# Changing an antibody against a fibronectin type-III domain

The target is a fibronectin type-III domain-containing protein from Bacilli, possibly just one domain of it. The site spans several strands and neighbouring loops.

Target sequence: MLKLHPNAPQKPAIPTNLTGTTTVTQANLTWDDAAGATNYSIYRDGEKVGDSAIASYKDTNLTADTEYSYQVTATNESGESDKSTELKLKTSAGSGK

Starting antibody Fv: VH: DVQLQESGPGLVKPSQSLSLTCSVTGYSDEFIYAWNWIRQFPGNKLEWMGYISPRGSTKYNPSLKNRVSITRDTSKNQFFLKLNSVTAEDTARYYCTRTFNQETYWGQGTLVTVSA VL: DIVMTQSQKFMSTSVGDRVSITCKASQNILNFLAWYQQKPGQSPKLLIYSVSNRYTGVPDRFTGSGSGTDFTLTINNMKSEDLADYFCQQTSSAPQTFGAGTKLELK

Computed backbone of the complex, before any changes:
């Protein structure tokens, strides 16, 4: 029997309201859940750095006192959304300053 | 360290609602976690029931046919499961879990029996 | 729903053996695969997340491998404390789903 899932044929919505905080070497990101998403991809400075099944991600091994640009996409079986708006975050300089 | 403790009635009558609380201690102020409810049936089958995301959105297992709701009280570090219209098939050990970066931490679980 | 198949319900083993437990997903789940250990009377405990990453405190004799649809948990130099049920889980797509489990037993 054919079962049609009423949500099935479209890529997810683009993630919105990406925000984050940083430490000296880490960035903690959160965003609003994207309608239709099964998972998310995280991009740093244009390059993919990870995947997440929930609307958050911790990026690690960052350089102190450095600006990074983040974007997130949402993915489902129909494909990957366009990238979110860019979030720029700067890591802390470290206790030595 | 984080600790997750499930609590609620151990016995529920058919057609009533099952309500459970997950109490979190040792919790940091990081608001990056998803909180899941997972149950384990007699015979050890595990079923994900749903989660509440860091920003408060929920996602539920369609197999529960809209009988489930997950809510939270952030002022008390508590998360709640409500399952309506229970039958004997809902007899299971119920766990709350915390997930971040694919790492999942489990509570101890609480047994709920649905019986007349 | 993504079906996670652990084809062996039971595996007989001896202390010191290399044990391999398999898990097959009904569709590509990328790296959203975790392995859990469960001993009688206890909750499941995370061993491996993202296919191959050991969770904190997990001995290095536990390794995870695989990609896409076919995944393996390997226990090198099996110890008596490793006798347990082992489950895989996918978190690529809701509903998240688990394998039926593999129980390790002594020969």

H: and L: mark the antibody's heavy and light chains, and unprefixed residues are the target's. Numbering runs sequentially along each chain. All structures and outcomes here are computed, not measured.

## Round 1: H:Ile32 to Phe, L:Phe32 to Tyr

Q: H:Ile32 (CDR-H1) rests on Asn28 and Thr30, and L:Phe32 (CDR-L1) on Asn39, Asp51, Ser52 and Ala53. Is predicted binding stronger, weaker or unchanged with Phe and Tyr, respectively?

A: Weaker. H:Phe32 trades Thr30 for Leu29, while L:Tyr32 hydrogen-bonds to Asn39 but leaves Ser52 and Ala53. Either larger side chain may fit poorly.

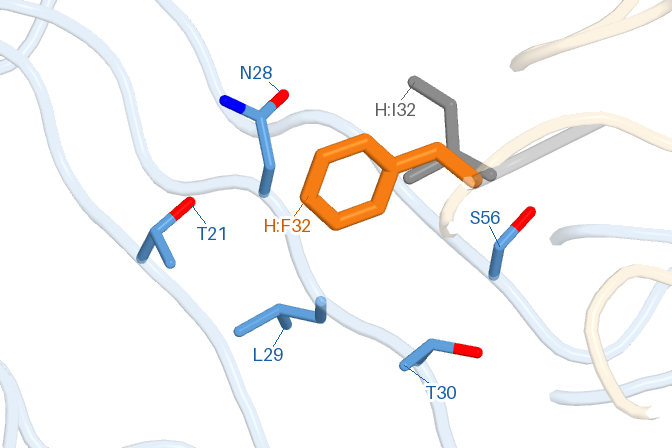
H:Ile32 to Phe near Asn28, Leu29 and Thr30, with the old side chain gray, the new one orange and target residues blue. Here and below, any dashes link polar atoms that lie close in one sampled model; a bond that most other predictions lack is treated as absent in the text.

## Round 2: H:Arg55 to Ala, L:Ser92 to Gly

Q: H:Arg55 (CDR-H2) hydrogen-bonds to Asn17, Thr19 and Thr30, lies against Trp31 and forms a salt bridge with Asp32. L:Ser92 (CDR-L3) grazes Thr38 and Asn39. Are Ala and Gly bad news?

A: Yes, predicted binding suffers badly, and no reliable pose emerges. Losing arginine's network is the likelier cause, though both changes could contribute.

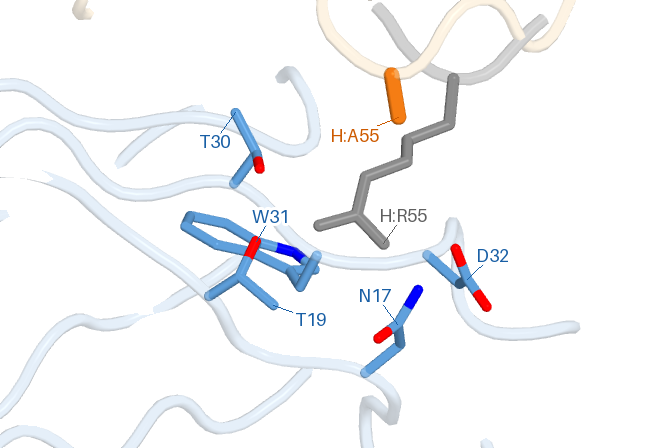
H:Arg55 to Ala near Asn17, Thr19, Thr30 and Asp32.

## Round 3: H:Ile32 to Lys, H:Arg55 to His

Q: These residues both touch Thr30. How does the variant with Lys and His rank against the best design so far?

A: Far below it in predicted binding, with its placement uncertain. Histidine lacks arginine's reach and dependable charge, and lysine may also disturb the packing.

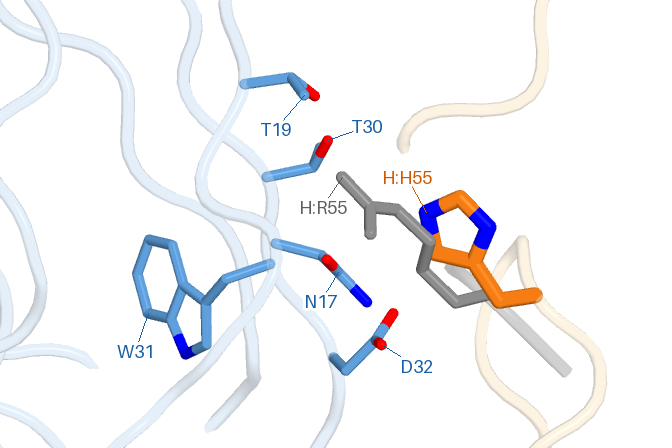
H:Arg55 to His, overlaid on the earlier design's pose, near Thr30, Trp31 and Asp32.

## Round 4: H:Arg55 to Ser

Q: Serine alone replaces the arginine that pairs with Asp32. Stronger, weaker or unchanged?

A: Much weaker in the prediction, again without a trustworthy pose. This isolates H:Arg55: a short hydroxyl side chain apparently cannot replace a long, charged hydrogen-bond donor.

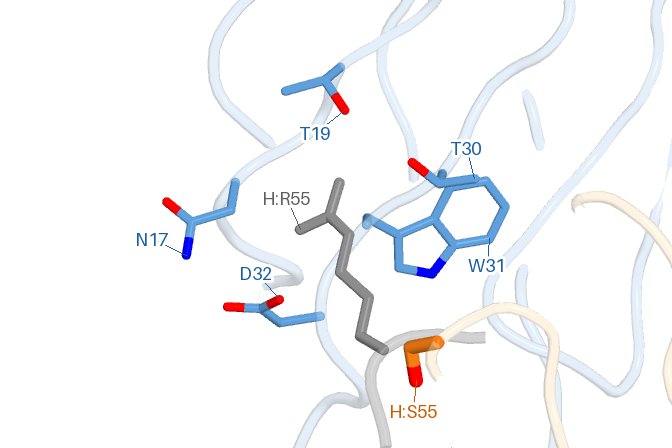
H:Arg55 to Ser near Asn17, Thr19, Thr30 and Asp32.

## Round 5: H:Ile32 to Thr, H:Tyr51 to Phe

Q: H:Ile32 sits on Asn28 and Thr30, and H:Tyr51 (CDR-H2) leans on Ile54. Do Thr and Phe hurt?

A: Yes, modelled binding falls. H:Phe51 still meets Ile54, but H:Thr32 loses Thr30. Reduced packing may be responsible, though the missing tyrosine hydroxyl could also matter.

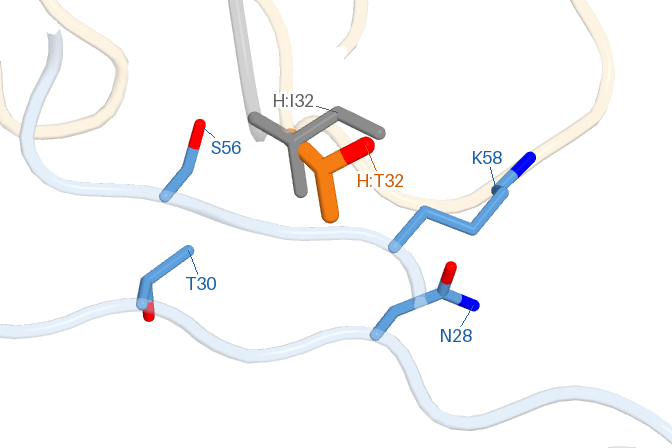
H:Ile32 to Thr near Asn28, Thr30 and Ser56.

## Round 6: L:Phe32 to Tyr, L:Ser92 to His

Q: L:Phe32 covers the patch from Asn39 to Ala53, while L:Ser92 skims Thr38 and Asn39. Where does the Tyr and His variant rank?

A: Below the best design so far, by prediction. Tyrosine hydrogen-bonds to Asn39 but leaves Asp51 and Ser52, histidine only brushes Thr38, and H:Tyr51 loses Ile54. The new bond seemingly cannot repay the lost packing.

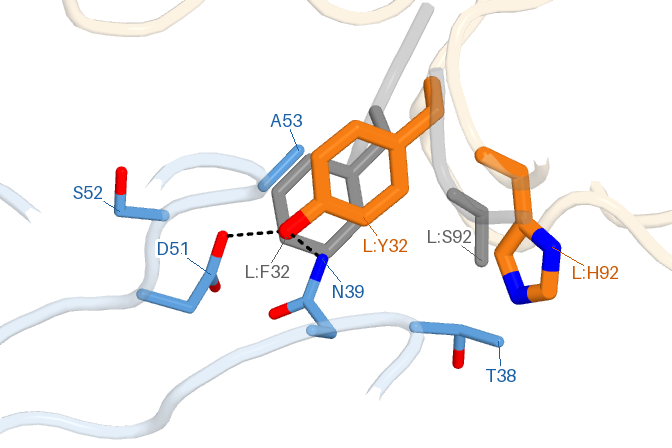
L:Phe32 to Tyr and L:Ser92 to His near Thr38, Asn39 and Asp51.

## Round 7: H:Ser53 to His, H:Lys59 to Gly

Q: In CDR-H2, H:Ser53 hydrogen-bonds to Asp33, and H:Lys59 to the Ala37 backbone. With His and Gly, is binding stronger, weaker or unchanged?

A: Predicted to be far weaker, with no dependable pose. Histidine may crowd Asp33, and glycine cannot reach Ala37. Their effects cannot be separated.

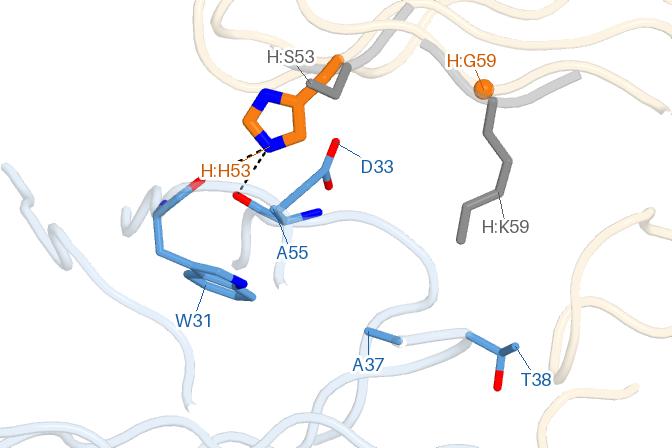
H:Ser53 to His and H:Lys59 to Gly near Asp33 and Ala37.

## Round 8: H:Ser57 to Arg, L:Phe32 to Thr

Q: H:Ser57 (CDR-H2) hydrogen-bonds to Asp33, and L:Phe32 covers the Asn39 patch. Are Arg and Thr bad news?

A: Yes, expected binding suffers. Arginine touches Asp33 without bonding to it, and threonine merely grazes Asn39. The pose shifts, bringing H:Thr99 against Ile54. Either the lost bond or the uncovered patch could explain the decline.

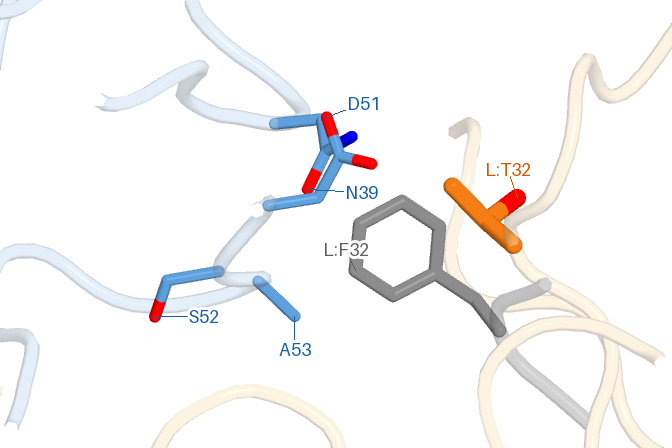
L:Phe32 to Thr near Asn39, Asp51, Ser52 and Ala53.

## Round 9: H:Ile32 to Leu

Q: Besides touching Asn28 and Thr30, H:Ile32 hydrogen-bonds to Ser56 through its backbone. How does leucine rank?

A: About level in predicted binding, so isoleucine stays. Leucine keeps the same contacts, suggesting that a greasy side chain of this size suffices.

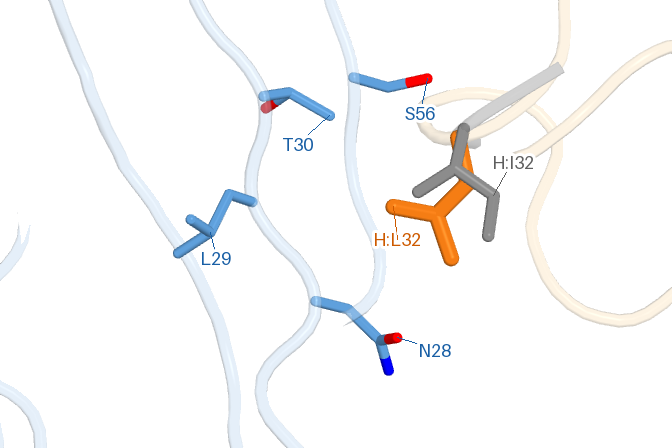
H:Ile32 to Leu near Asn28, Thr30 and Ser56.

## Round 10: H:Tyr51 to Asp

Q: The H:Tyr51 ring lies against Ile54. Is the aspartate variant stronger, weaker or unchanged?

A: Weaker, as modelled. Aspartate makes no lasting target contact, and H:Lys59 loses its bond to Ala37. A short, charged group is probably a poor partner for hydrophobic Ile54.

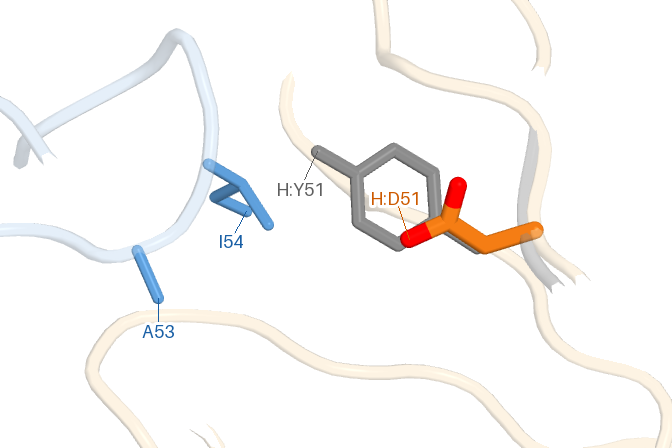
H:Tyr51 to Asp near Ala53 and Ile54.

## Round 11: L:Ala94 to Leu

Q: L:Ala94 (CDR-L3) has no consistent contact with the target. Does leucine hurt?

A: No, the prediction is about neutral, and alanine stays. Leucine finds no partner either. The H:Lys59 bond to Ala37 disappears here too, so it may be dispensable.

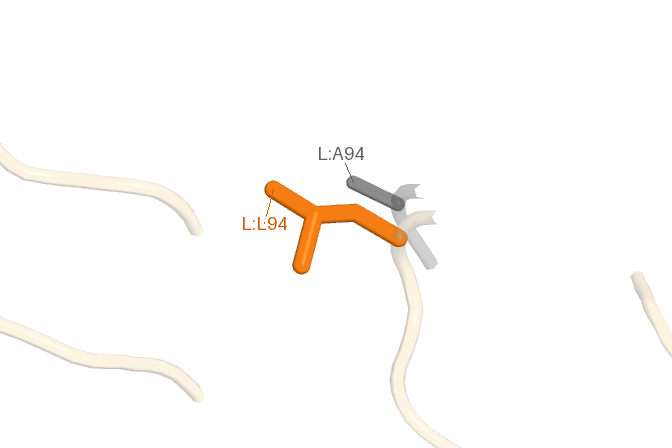
L:Ala94 to Leu, with no target residue close enough to draw.

## Round 12: H:Thr99 to Ser, L:Ser92 to Asn

Q: H:Thr99 (CDR-H3) brushes Ile54, and L:Ser92 brushes Thr38 and Asn39. Where does the Ser and Asn variant rank?

A: Above the best design so far in predicted binding, so both changes carry forward. H:Ser99 still skims Ile54, while L:Asn92 hydrogen-bonds to Asn39, plausibly thanks to its longer amide side chain. Lys58 also gains a salt bridge with H:Glu30 and contact with H:Ile32. Neither change can claim sole credit.

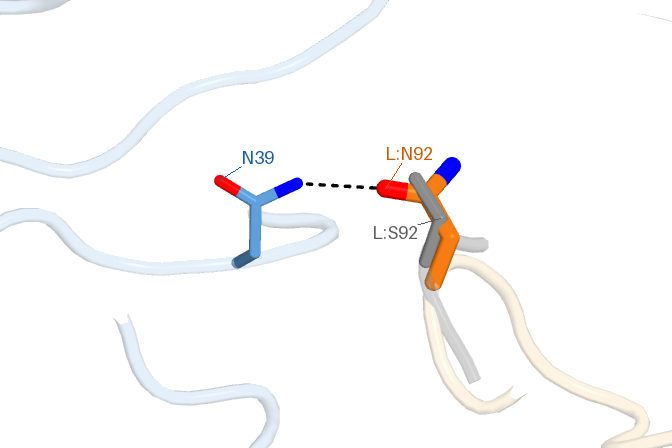
L:Ser92 to Asn near Asn39.

## Round 13: H:Tyr33 to Trp, H:Ser57 to Asp

Q: H:Tyr33 (CDR-H1) lightly touches Ile54 and Lys58, and H:Ser57 hydrogen-bonds to Asp33. Stronger, weaker or unchanged with Trp and Asp?

A: Predicted weaker. Tryptophan holds no contact, H:Ile32 loses packing against Ser56, and H:Asp57 puts negative charge beside Asp33. Repulsion is a likely contributor.

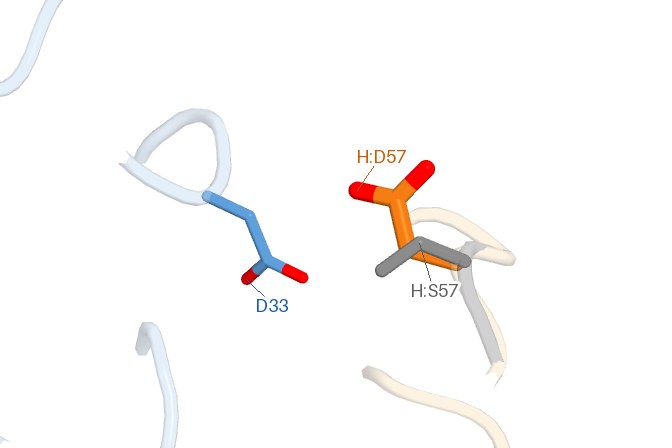
H:Ser57 to Asp near Asp33.

## Round 14: L:Leu30 to Thr

Q: L:Leu30 (CDR-L1) only just reaches Asn39. Is threonine bad news?

A: No, computed binding hardly moves, and the change is not kept. The faint contact vanishes, so it probably contributes little.

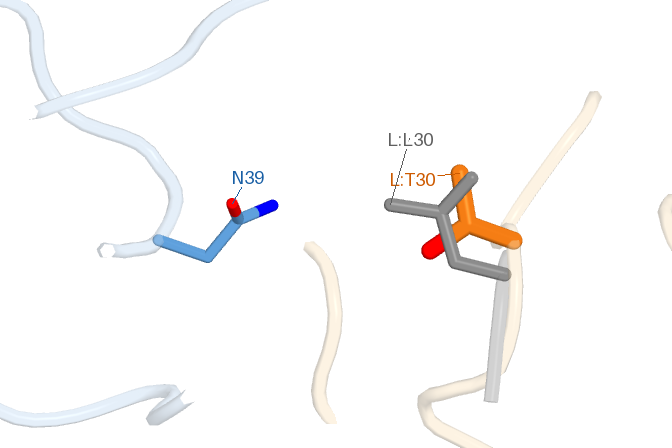
L:Leu30 to Thr near Asn39.

## Round 15: H:Phe100 to Asp

Q: H:Phe100 (CDR-H3) rests against Lys58. How does aspartate rank?

A: Far above the best design so far in predicted binding, and it carries forward. H:Asp100 forms a salt bridge with Lys58, while H:Glu30 loses its own. H:Gln102 gains a hydrogen bond to Thr60, H:Ser53 regains its bond to Asp33, and H:Ile32 returns to Thr30. The positive lysine apparently prefers an opposite charge to an aromatic ring.

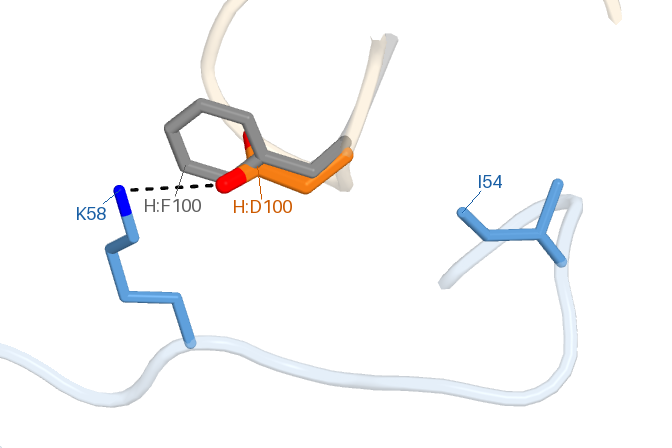
H:Phe100 to Asp near Ile54 and Lys58.

## Round 16: L:Leu30 to Thr, L:Phe32 to Leu

Q: L:Leu30 grazes Asn39, while L:Phe32 covers Asn39, Asp51, Ser52 and Ala53. Stronger, weaker or unchanged with Thr and Leu?

A: Predicted stronger, and both changes are kept. L:Thr30 brushes Asn39 and Asp51, and L:Leu32 covers the same patch as phenylalanine. Threonine alone was neutral in an earlier design, which hints that leucine fits better, but the contacts do not explain the gain.

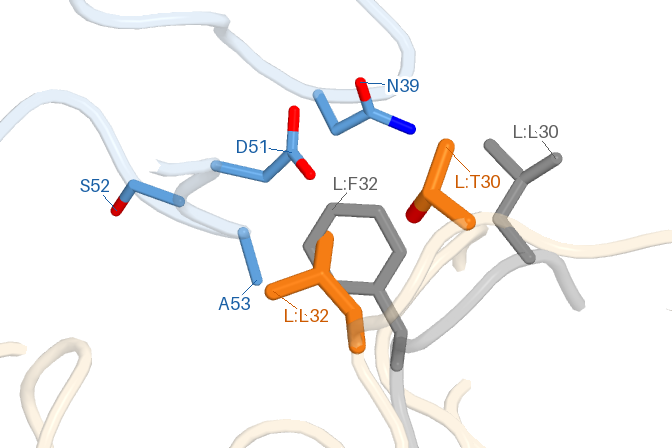
L:Leu30 to Thr and L:Phe32 to Leu near Asn39, Asp51, Ser52 and Ala53.

## The overall best design

Round 16 gives the best design, carrying H:Ser99, H:Asp100, L:Thr30, L:Leu32 and L:Asn92. Its interface is modelled with confidence, and its predicted binding is far better than the starting antibody's.

Final sequence: VH: DVQLQESGPGLVKPSQSLSLTCSVTGYSDEFIYAWNWIRQFPGNKLEWMGYISPRGSTKYNPSLKNRVSITRDTSKNQFFLKLNSVTAEDTARYYCTRSDNQETYWGQGTLVTVSA VL: DIVMTQSQKFMSTSVGDRVSITCKASQNITNLLAWYQQKPGQSPKLLIYSVSNRYTGVPDRFTGSGSGTDFTLTINNMKSEDLADYFCQQTNSAPQTFGAGTKLELK

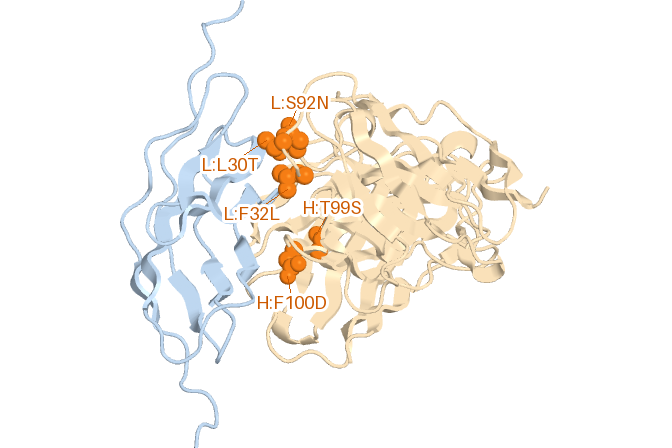
The final complex, with the target pale blue, the antibody pale orange and changed side chains as orange spheres.

## What this target wants

The predictions favor long, positive H:Arg55 reaching Asp32 and the polar groups around Thr30. They also favor negative charge at Lys58, supplied by H:Asp100 and joined in the final model by H:Glu103. H:Asn101 and H:Gln102 hydrogen-bond to that lysine's backbone.

Elsewhere, the favored pattern is small hydroxyl side chains at H:53 and H:57 for Asp33, and an amide at L:92 for Asn39. For packing, it is Ile or Leu at H:32, Tyr at H:51 against Ile54, and Leu at L:32.

The models argue against replacing H:Arg55 or facing Ile54 with aspartate. Less certainly, since these changes came in pairs, they discourage negative charge beside Asp33, bulk at H:53, Phe, Thr or Lys at H:32, and Tyr or Thr at L:32.